A tryptophan on a strand, flanked by a helix and several loops, lies at the heart of this site on the molybdopterin synthase catalytic subunit from Gammaproteobacteria.

The target: MFTLSLEPLEAEALKAKVINPQSGGFVAFEGWVRNHNQKKEVTELHYEAHEKLAVQVGNAIMQDAMNKFDINLAYCCHRVGRLAIGDMAIWVGVSSDHRKAAFAACEYILNQTKAKVPIWKNEFYQNGESGWVEANL

The starting 73-residue minibinder: VRKTFGPYTIELEPSEARKAVRVYPVSNPDGRPLFELPYRDGIVDDRGLTDKQRAVFDKTQALINLWIKEYEQ

Structure prediction before any mutation:
Amino acid sequence: MFTLSLEPLEAEALKAKVINPQSGGFVAFEGWVRNHNQKKEVTELHYEAHEKLAVQVGNAIMQDAMNKFDINLAYCCHRVGRLAIGDMAIWVGVSSDHRKAAFAACEYILNQTKAKVPIWKNEFYQNGESGWVEANL
Amino acid sequence: VRKTFGPYTIELEPSEARKAVRVYPVSNPDGRPLFELPYRDGIVDDRGLTDKQRAVFDKTQALINLWIKEYEQ
């Protein structure tokens, strides 16, 4: 399942969505806001999304991952709106019988989300400038 | 006809004889488009894109398809 959130992401609550008794493995990825990009000091980020299409495209990616990999549950949540340094922008979690499929699916979901989901990052810099960072998820 | 979505301005060519979609950076929407693709019967022909153009197209494809559907209604 793929969702958007205007609220801070909470890893334990998100992990709970993929816990189940059939799974022997769990893999998660947390993407955090860094204090720099391209040698500029970043002060904050703003994620914008086309909400309906982002959820539609994201859920298609999740379904494709469920079909492509031998996994039990997968969940992805992307934060939108204003984020500060250190905030979690994205959480991806996968549970499976065995670890190899969970690692592969987690990476697949992240890469496909970055490439295809209509969510865009606008970075704000210490000098007061801002800019869209194309292809950065 | 144009719409802006985050970093991109998406333009639909209204001429029935040459239907096309163009995508521009929002920072320079009056310059050269990042790409131009023909479409027919609501389907975009995405052959011939470079790797860089395909990365932009992949990220904008759902928006382009929605915009074509809305415009053709």

That tryptophan is W120, and the binder's P7, K59 and L63 all rest against it. Every structure here is computed, and every effect on binding is a judgment from a model's assessment of the interface, with nothing measured. Each step edits the template, meaning the best binder so far.

Step 1 is G6→Y + Y8→R. The binder's G6, in a loop, grazes target W120 and W132, while Y8, on the second strand, lies against target E134. The pair is predicted to weaken binding. Y6 meets target E48 and W132, and R8 forms a salt bridge with E134, but binder K59 loses a hydrogen bond to the backbone of target V117. The loop may need glycine's flexibility.

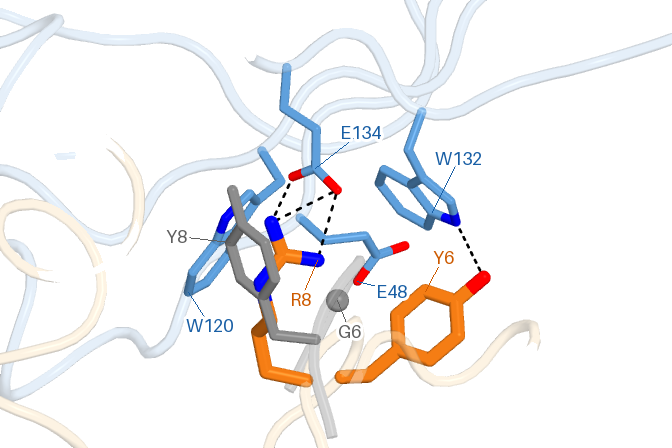
G6→Y + Y8→R near target E48, W120, W132 and E134, with old side chains gray, new ones orange and target residues blue. Here and below, any dashes link polar atoms that lie close in one sampled model; the text goes by what most predictions agree on, which may be fewer bonds.

Step 2 makes G6→L + P7→R + D46→E. Beside the glycine, P7 sits on target W120 and W132; D46 has no lasting contact. Binding is predicted to weaken. L6 reaches target E48, A49 and W120, and R7 keeps both tryptophans while pairing with target E134, which binder Y8 leaves. Glycine and proline suit tight turns, so losing them may outweigh a new salt bridge.

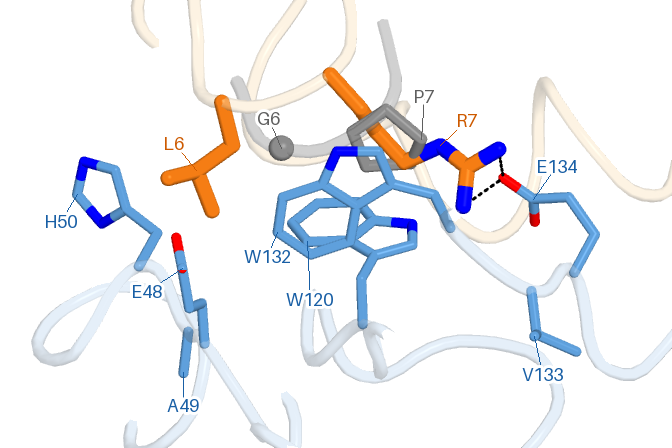
G6→L + P7→R among target E48, A49, W120, W132 and E134.

Step 3 combines Y8→R + K59→V. Y8 touches target E134, while K59, on the binder's helix, hydrogen-bonds to the target backbone at K114, A115, V117 and I119. This is predicted to be very harmful, and the binder can no longer be placed reliably. Valine lacks both lysine's reach and the charged tip that suits backbone carbonyls, a likely problem, though Y8→R may contribute.

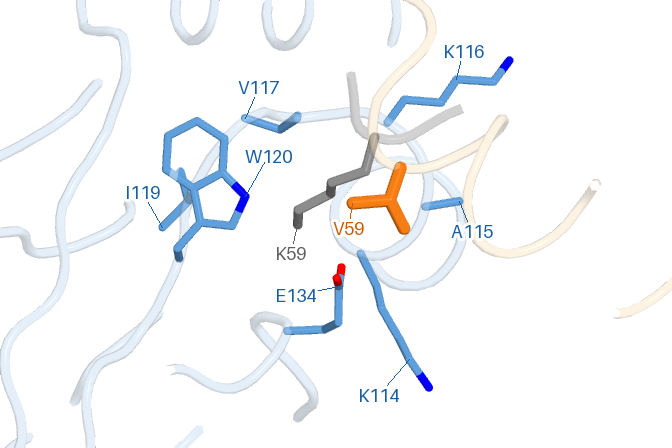
K59→V beside target K114, A115, V117, I119 and W120.

Step 4 brings K3→Y + V26→I. K3, on the first strand, has no regular target partner, and V26, in a loop, brushes target W132. The edits are predicted to strengthen binding, and both enter the template. Y3 only skims target H50, and I26 still brushes W132. Elsewhere, binder F5 gains target E48 and A49 and binder P7 gains target A135, although Y8 and K59 each give up a contact. Perhaps the first strand and its loop settle more snugly.

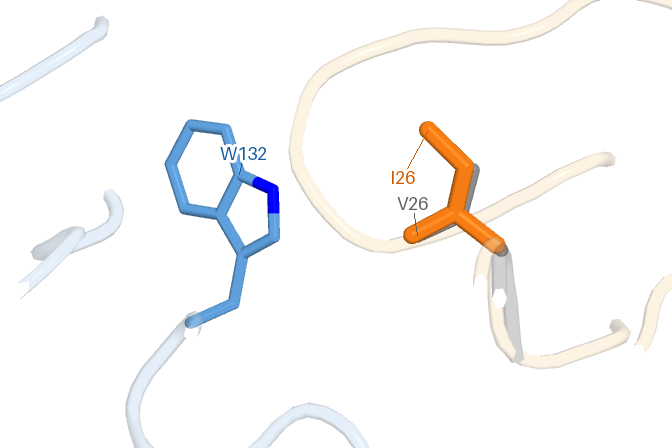
V26→I next to target W132.

Step 5 tries S15→P + D41→R + L66→Y. Only L66, on the helix, is in steady contact, leaning on target L53. The set is predicted to be harmless but no help, so the template stays. Y66 keeps that partner and the two loop positions gain none, suggesting that this end of the interface has room for a ring.

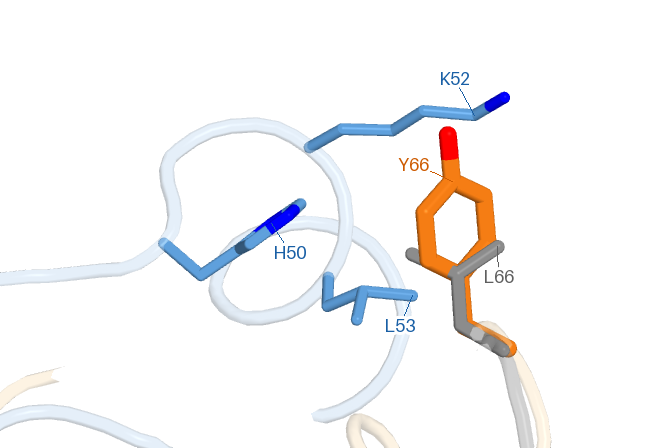
L66→Y with target H50, K52 and L53.

Step 6 is K19→R + Q61→R + Y71→L, at one strand position and two helix positions, none in sustained contact with the target. Together they are predicted to be helpful, and all three carry forward. The new side chains make no lasting contacts either, so the interface doesn't explain the gain.

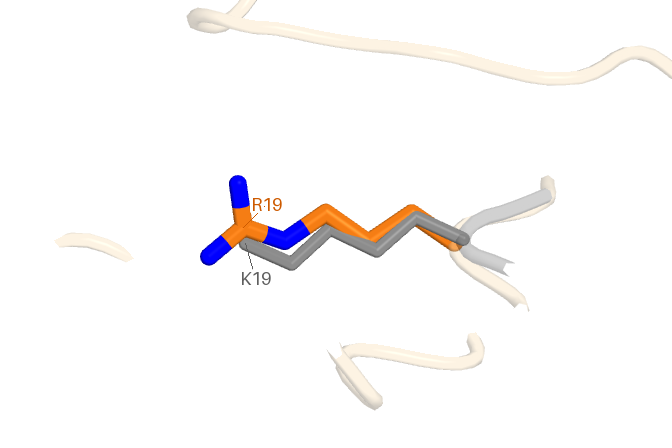
K19→R, with no target residue near enough to draw.

Step 7 pairs K59→W + L63→V. In this template, K59 lies along target A115, K116 and W120 and bonds to the backbone of I119; L63 nestles against target H50, L53 and W120. Predicted binding falls sharply, and no dependable arrangement of the complex emerges. A bulky ring probably cannot mimic lysine's slender chain, and valine shortens the neighboring hydrophobic contact at the same time.

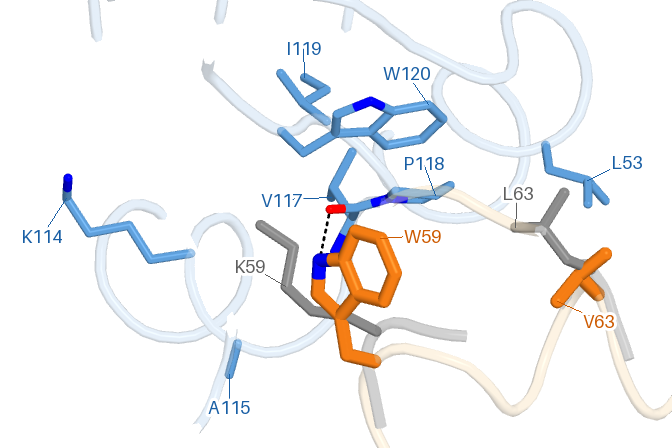
K59→W + L63→V facing target L53, A115, I119 and W120.

Step 8 introduces F5→Y + I26→W + T60→L. F5, on the first strand, covers target E48, A49, H50 and W120; I26 grazes target W132, and T60 touches W120. The combination is predicted to weaken binding greatly. Yet Y5 keeps its partners and adds hydrogen bonds to the backbone of A49 and H50, W26 spreads over target G131, W132 and A135, and L60 retains W120. These contacts don't account for the loss, a reminder that a busier interface need not be better.

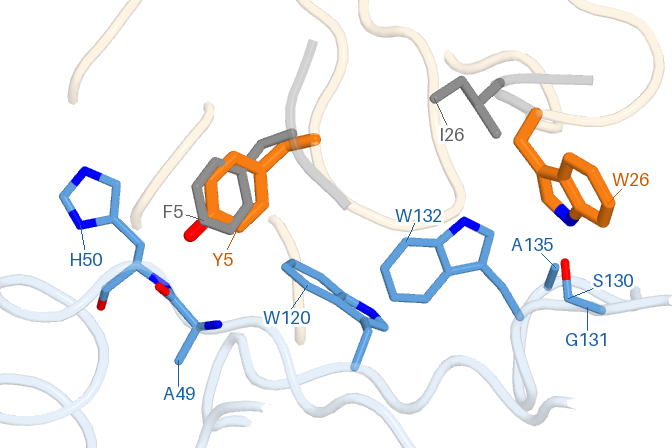
F5→Y + I26→W near target A49, H50, W120, G131, W132 and A135.

Step 9 makes K59→N + L63→D, replacing the lysine bonded to target I119 and the leucine on target H50, L53 and W120. The predicted harm is severe, leaving the binder's position uncertain. Asparagine may be too short to reach the backbone, and aspartate would put a charge against a largely nonpolar patch.

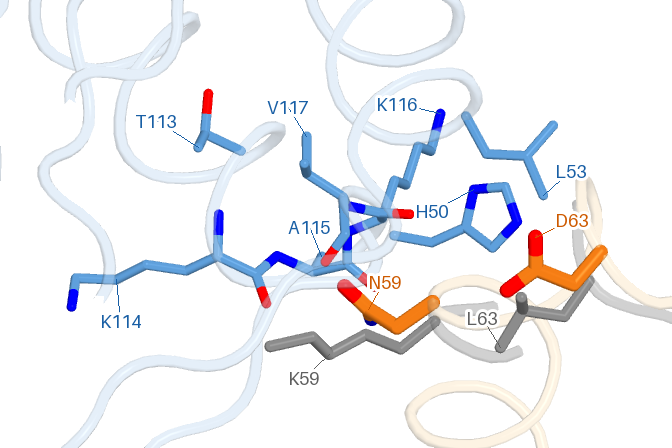
K59→N + L63→D, overlaid on the template's pose, by target H50, L53, K114, A115 and K116.

Step 10 is A20→I + S27→D + W67→Y. These sit in a strand, a loop and the helix, all without a steady target partner. The trio is predicted to strengthen binding and joins the template. None of the new residues engages the target consistently, but binder Y8 gains a hydrogen bond to the backbone of target A135, while binder T60 leaves target W120. The benefit may come from a small shift in seating.

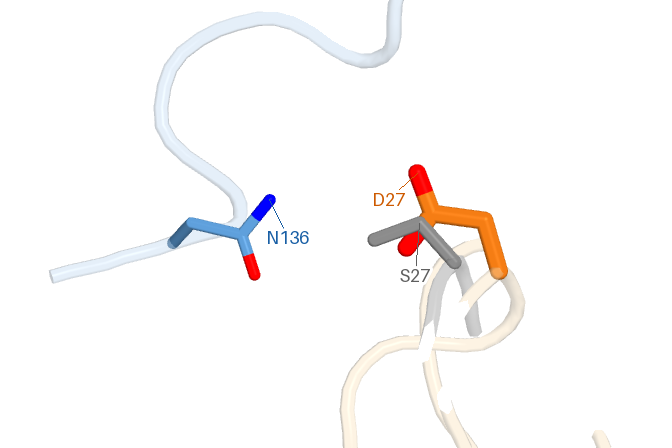
S27→D beside target N136.

Step 11 tries F5→T + L66→V. F5 spans target E48, A49, H50 and W120, and L66 meets target L53. Much weaker binding is predicted. V66 still reaches L53, but T5 keeps only W120, and binder Y8 loses its hydrogen bond. Threonine seems too small to cover the ring's footprint, and a new salt bridge from binder K59 to target E134 doesn't compensate.

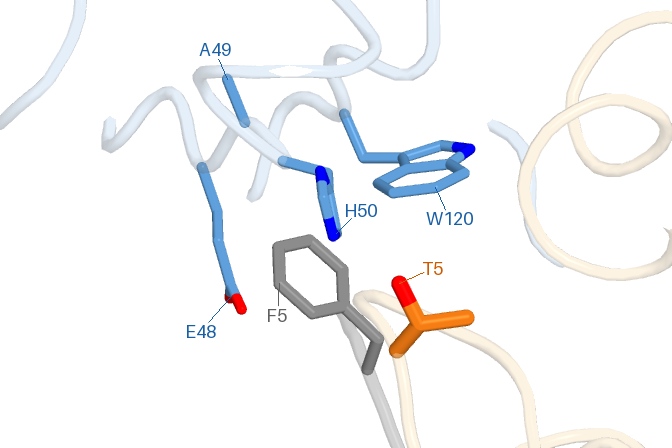
F5→T against target E48, A49, H50 and W120.

Step 12 combines D58→Y + K59→W. D58 skims target A115 and K116, while K59 now bonds to the backbone of target K114 and I119 and lies on V117 and W120. The edits are predicted to be very harmful, with no trustworthy placement for the binder. As in step 7, tryptophan removes the lysine's charged tip, which makes it the likelier cause.

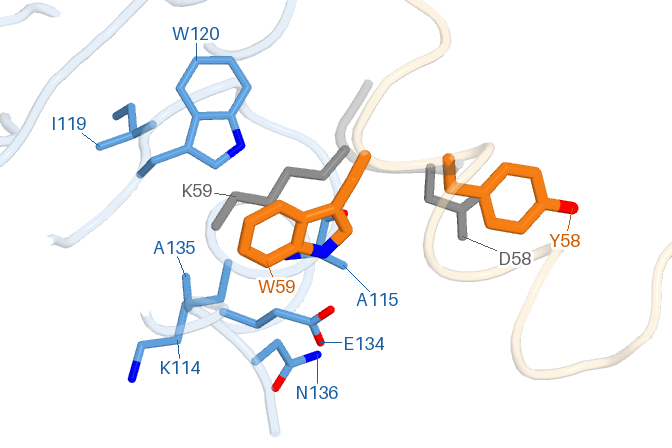
D58→Y + K59→W around target K114, A115, I119 and W120.

Step 13 brings Y8→F + L63→V. Y8 rests on target W120 and A135 and bonds to the latter's backbone; L63 contacts target H50, L53 and W120. This is predicted to weaken binding substantially. F8 keeps both partners but, lacking a hydroxyl, loses the hydrogen bond, and V63 trades W120 for target P118. Each edit removes very little, yet either loss could matter.

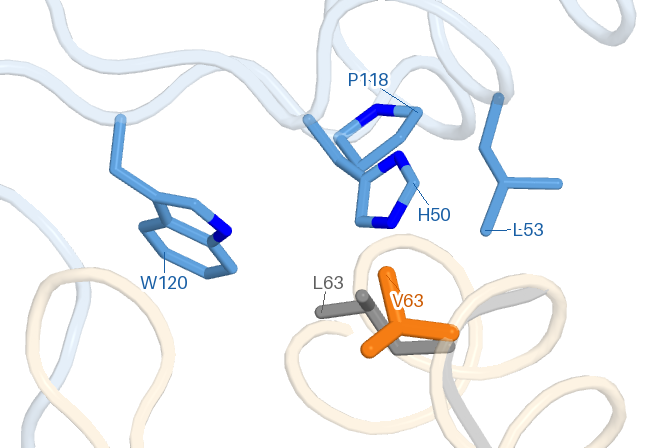
L63→V among target H50, L53, P118 and W120.

Step 14 is F5→I + A62→V. F5 lies across target E48, A49, H50 and W120, and A62, on the helix, touches target L53. The predicted effect is harmful. V62 extends to target V57 and P118, but I5 holds only W120, and binder Y8 and K59 each lose a hydrogen bond. Isoleucine sheds the same partners as threonine did, suggesting that hydrophobicity cannot replace a broad, flat ring.

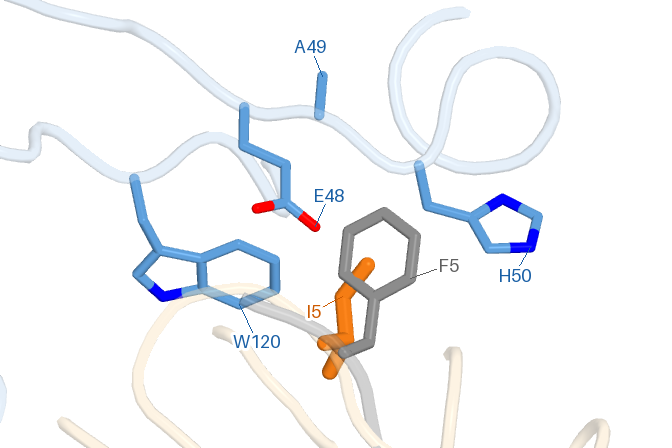
F5→I with target E48, A49, H50 and W120.

Step 15 makes P7→M + Y8→V + L34→W. P7 and Y8 share target W120 and A135, P7 also meets target W132, and L34, on the fourth strand, touches target L137. Binding is predicted to suffer badly. M7 swaps A135 for target E134, which W34 also reaches, while V8 has no stable contact left. Losing tyrosine's packing and hydrogen bond is a plausible cause.

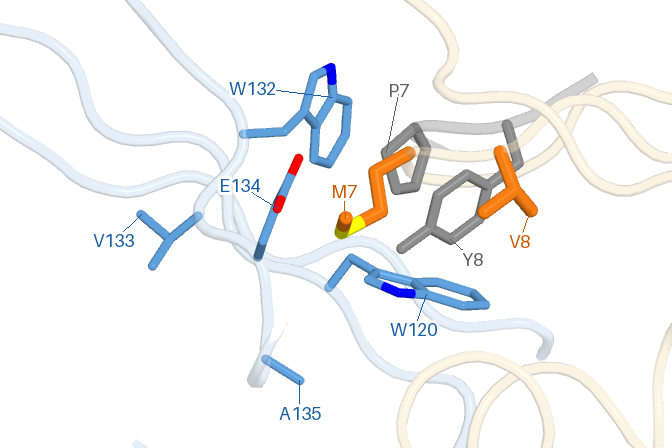
P7→M + Y8→V near target W120, W132, E134 and A135.

Step 16 tries Y24→R + L66→Y + Y67→F. Of these, only L66 has a regular partner, target L53. The set is predicted to weaken binding. Y66 stays on L53, but binder Y8 loses its hydrogen bond and binder Q53 leaves target L137. Since L66→Y is tolerated in step 5, suspicion falls on indirect effects of the other two, though the template has changed since then.

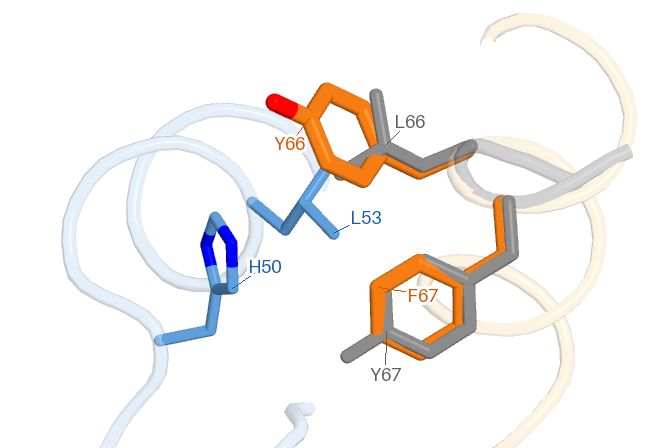
L66→Y + Y67→F beside target H50 and L53.

Step 17 introduces G6→Y + Y8→L + P25→Y. G6 grazes target E48 and W132, Y8 holds target W120 and A135, and P25 brushes target N136. A large drop in binding is predicted. Y6 meets E48 and hydrogen-bonds to target N122, but L8 keeps only W120, Y25 finds no lasting partner, and binder P7 also loses A135. The binder appears to loosen its hold on the target's tail.

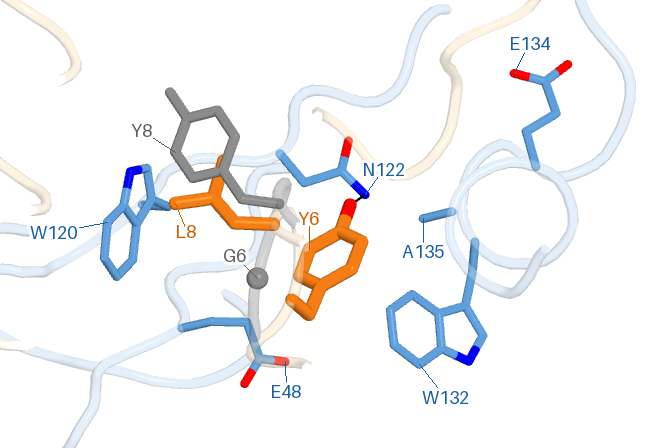
G6→Y + Y8→L among target E48, W120, N122, W132 and A135.

Step 18 is P7→W + K59→R + L63→M. All three old residues touch target W120, and K59 also bonds to the backbone of target K114 and I119. The edits are predicted to be very harmful, and the complex has no reliable geometry. Arginine preserves the positive charge, so lysine's shape may matter too, although the other edits could be responsible.

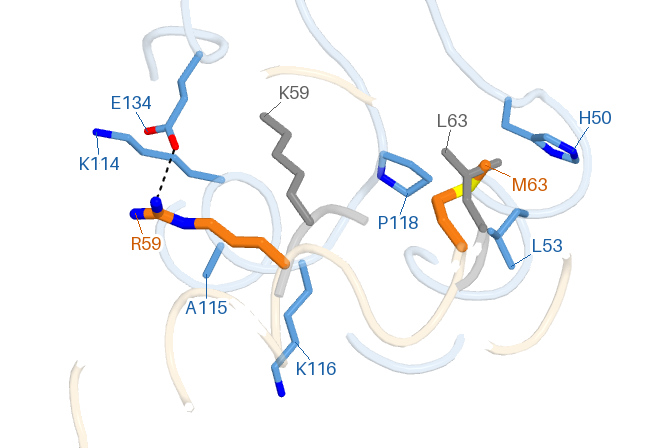
K59→R + L63→M facing target H50, L53, K114, A115 and P118.

The best design is the template from step 10, predicted to bind far better than the start. It carries K3→Y + K19→R + A20→I + V26→I + S27→D + Q61→R + W67→Y + Y71→L.

Its sequence: VRYTFGPYTIELEPSEARRIVRVYPIDNPDGRPLFELPYRDGIVDDRGLTDKQRAVFDKTRALINLYIKELEQ

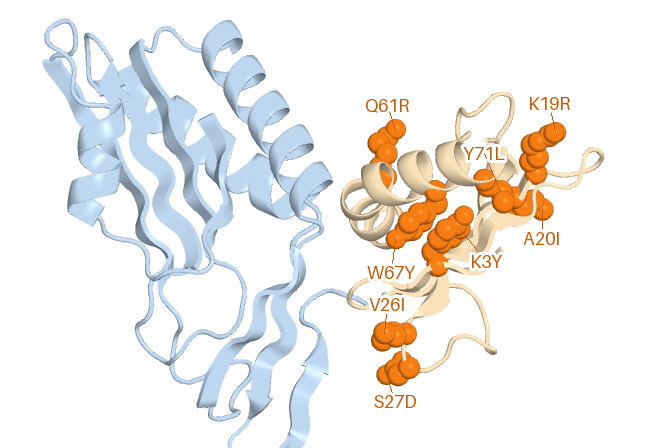
The whole final complex, with the target pale blue, the binder pale orange and side chains that differ from the start as orange spheres.

The predictions favor a binder that surrounds target W120, though edits always come in groups, so each position's role is inferred. On the helix, they favor lysine at 59, bonding to the backbone of target K114 and I119, and leucine at 63, against target H50, L53 and W120. Binder A62 and L66 add nonpolar cover for target L53. From the strands and their connecting loop, they favor phenylalanine at 5 across target E48 to H50, glycine and proline at 6 and 7 by the two tryptophans, and tyrosine at 8, bonding to target A135. Binder L34, K52 and Q53 gather around target L137.

The predictions disfavor replacing the lysine, shortening or charging position 63, removing the rings at 5 and 8, and crowding the loop between them, even when new contacts appear. Every predicted gain comes from leaving those residues intact and editing positions that touch the target lightly or not at all.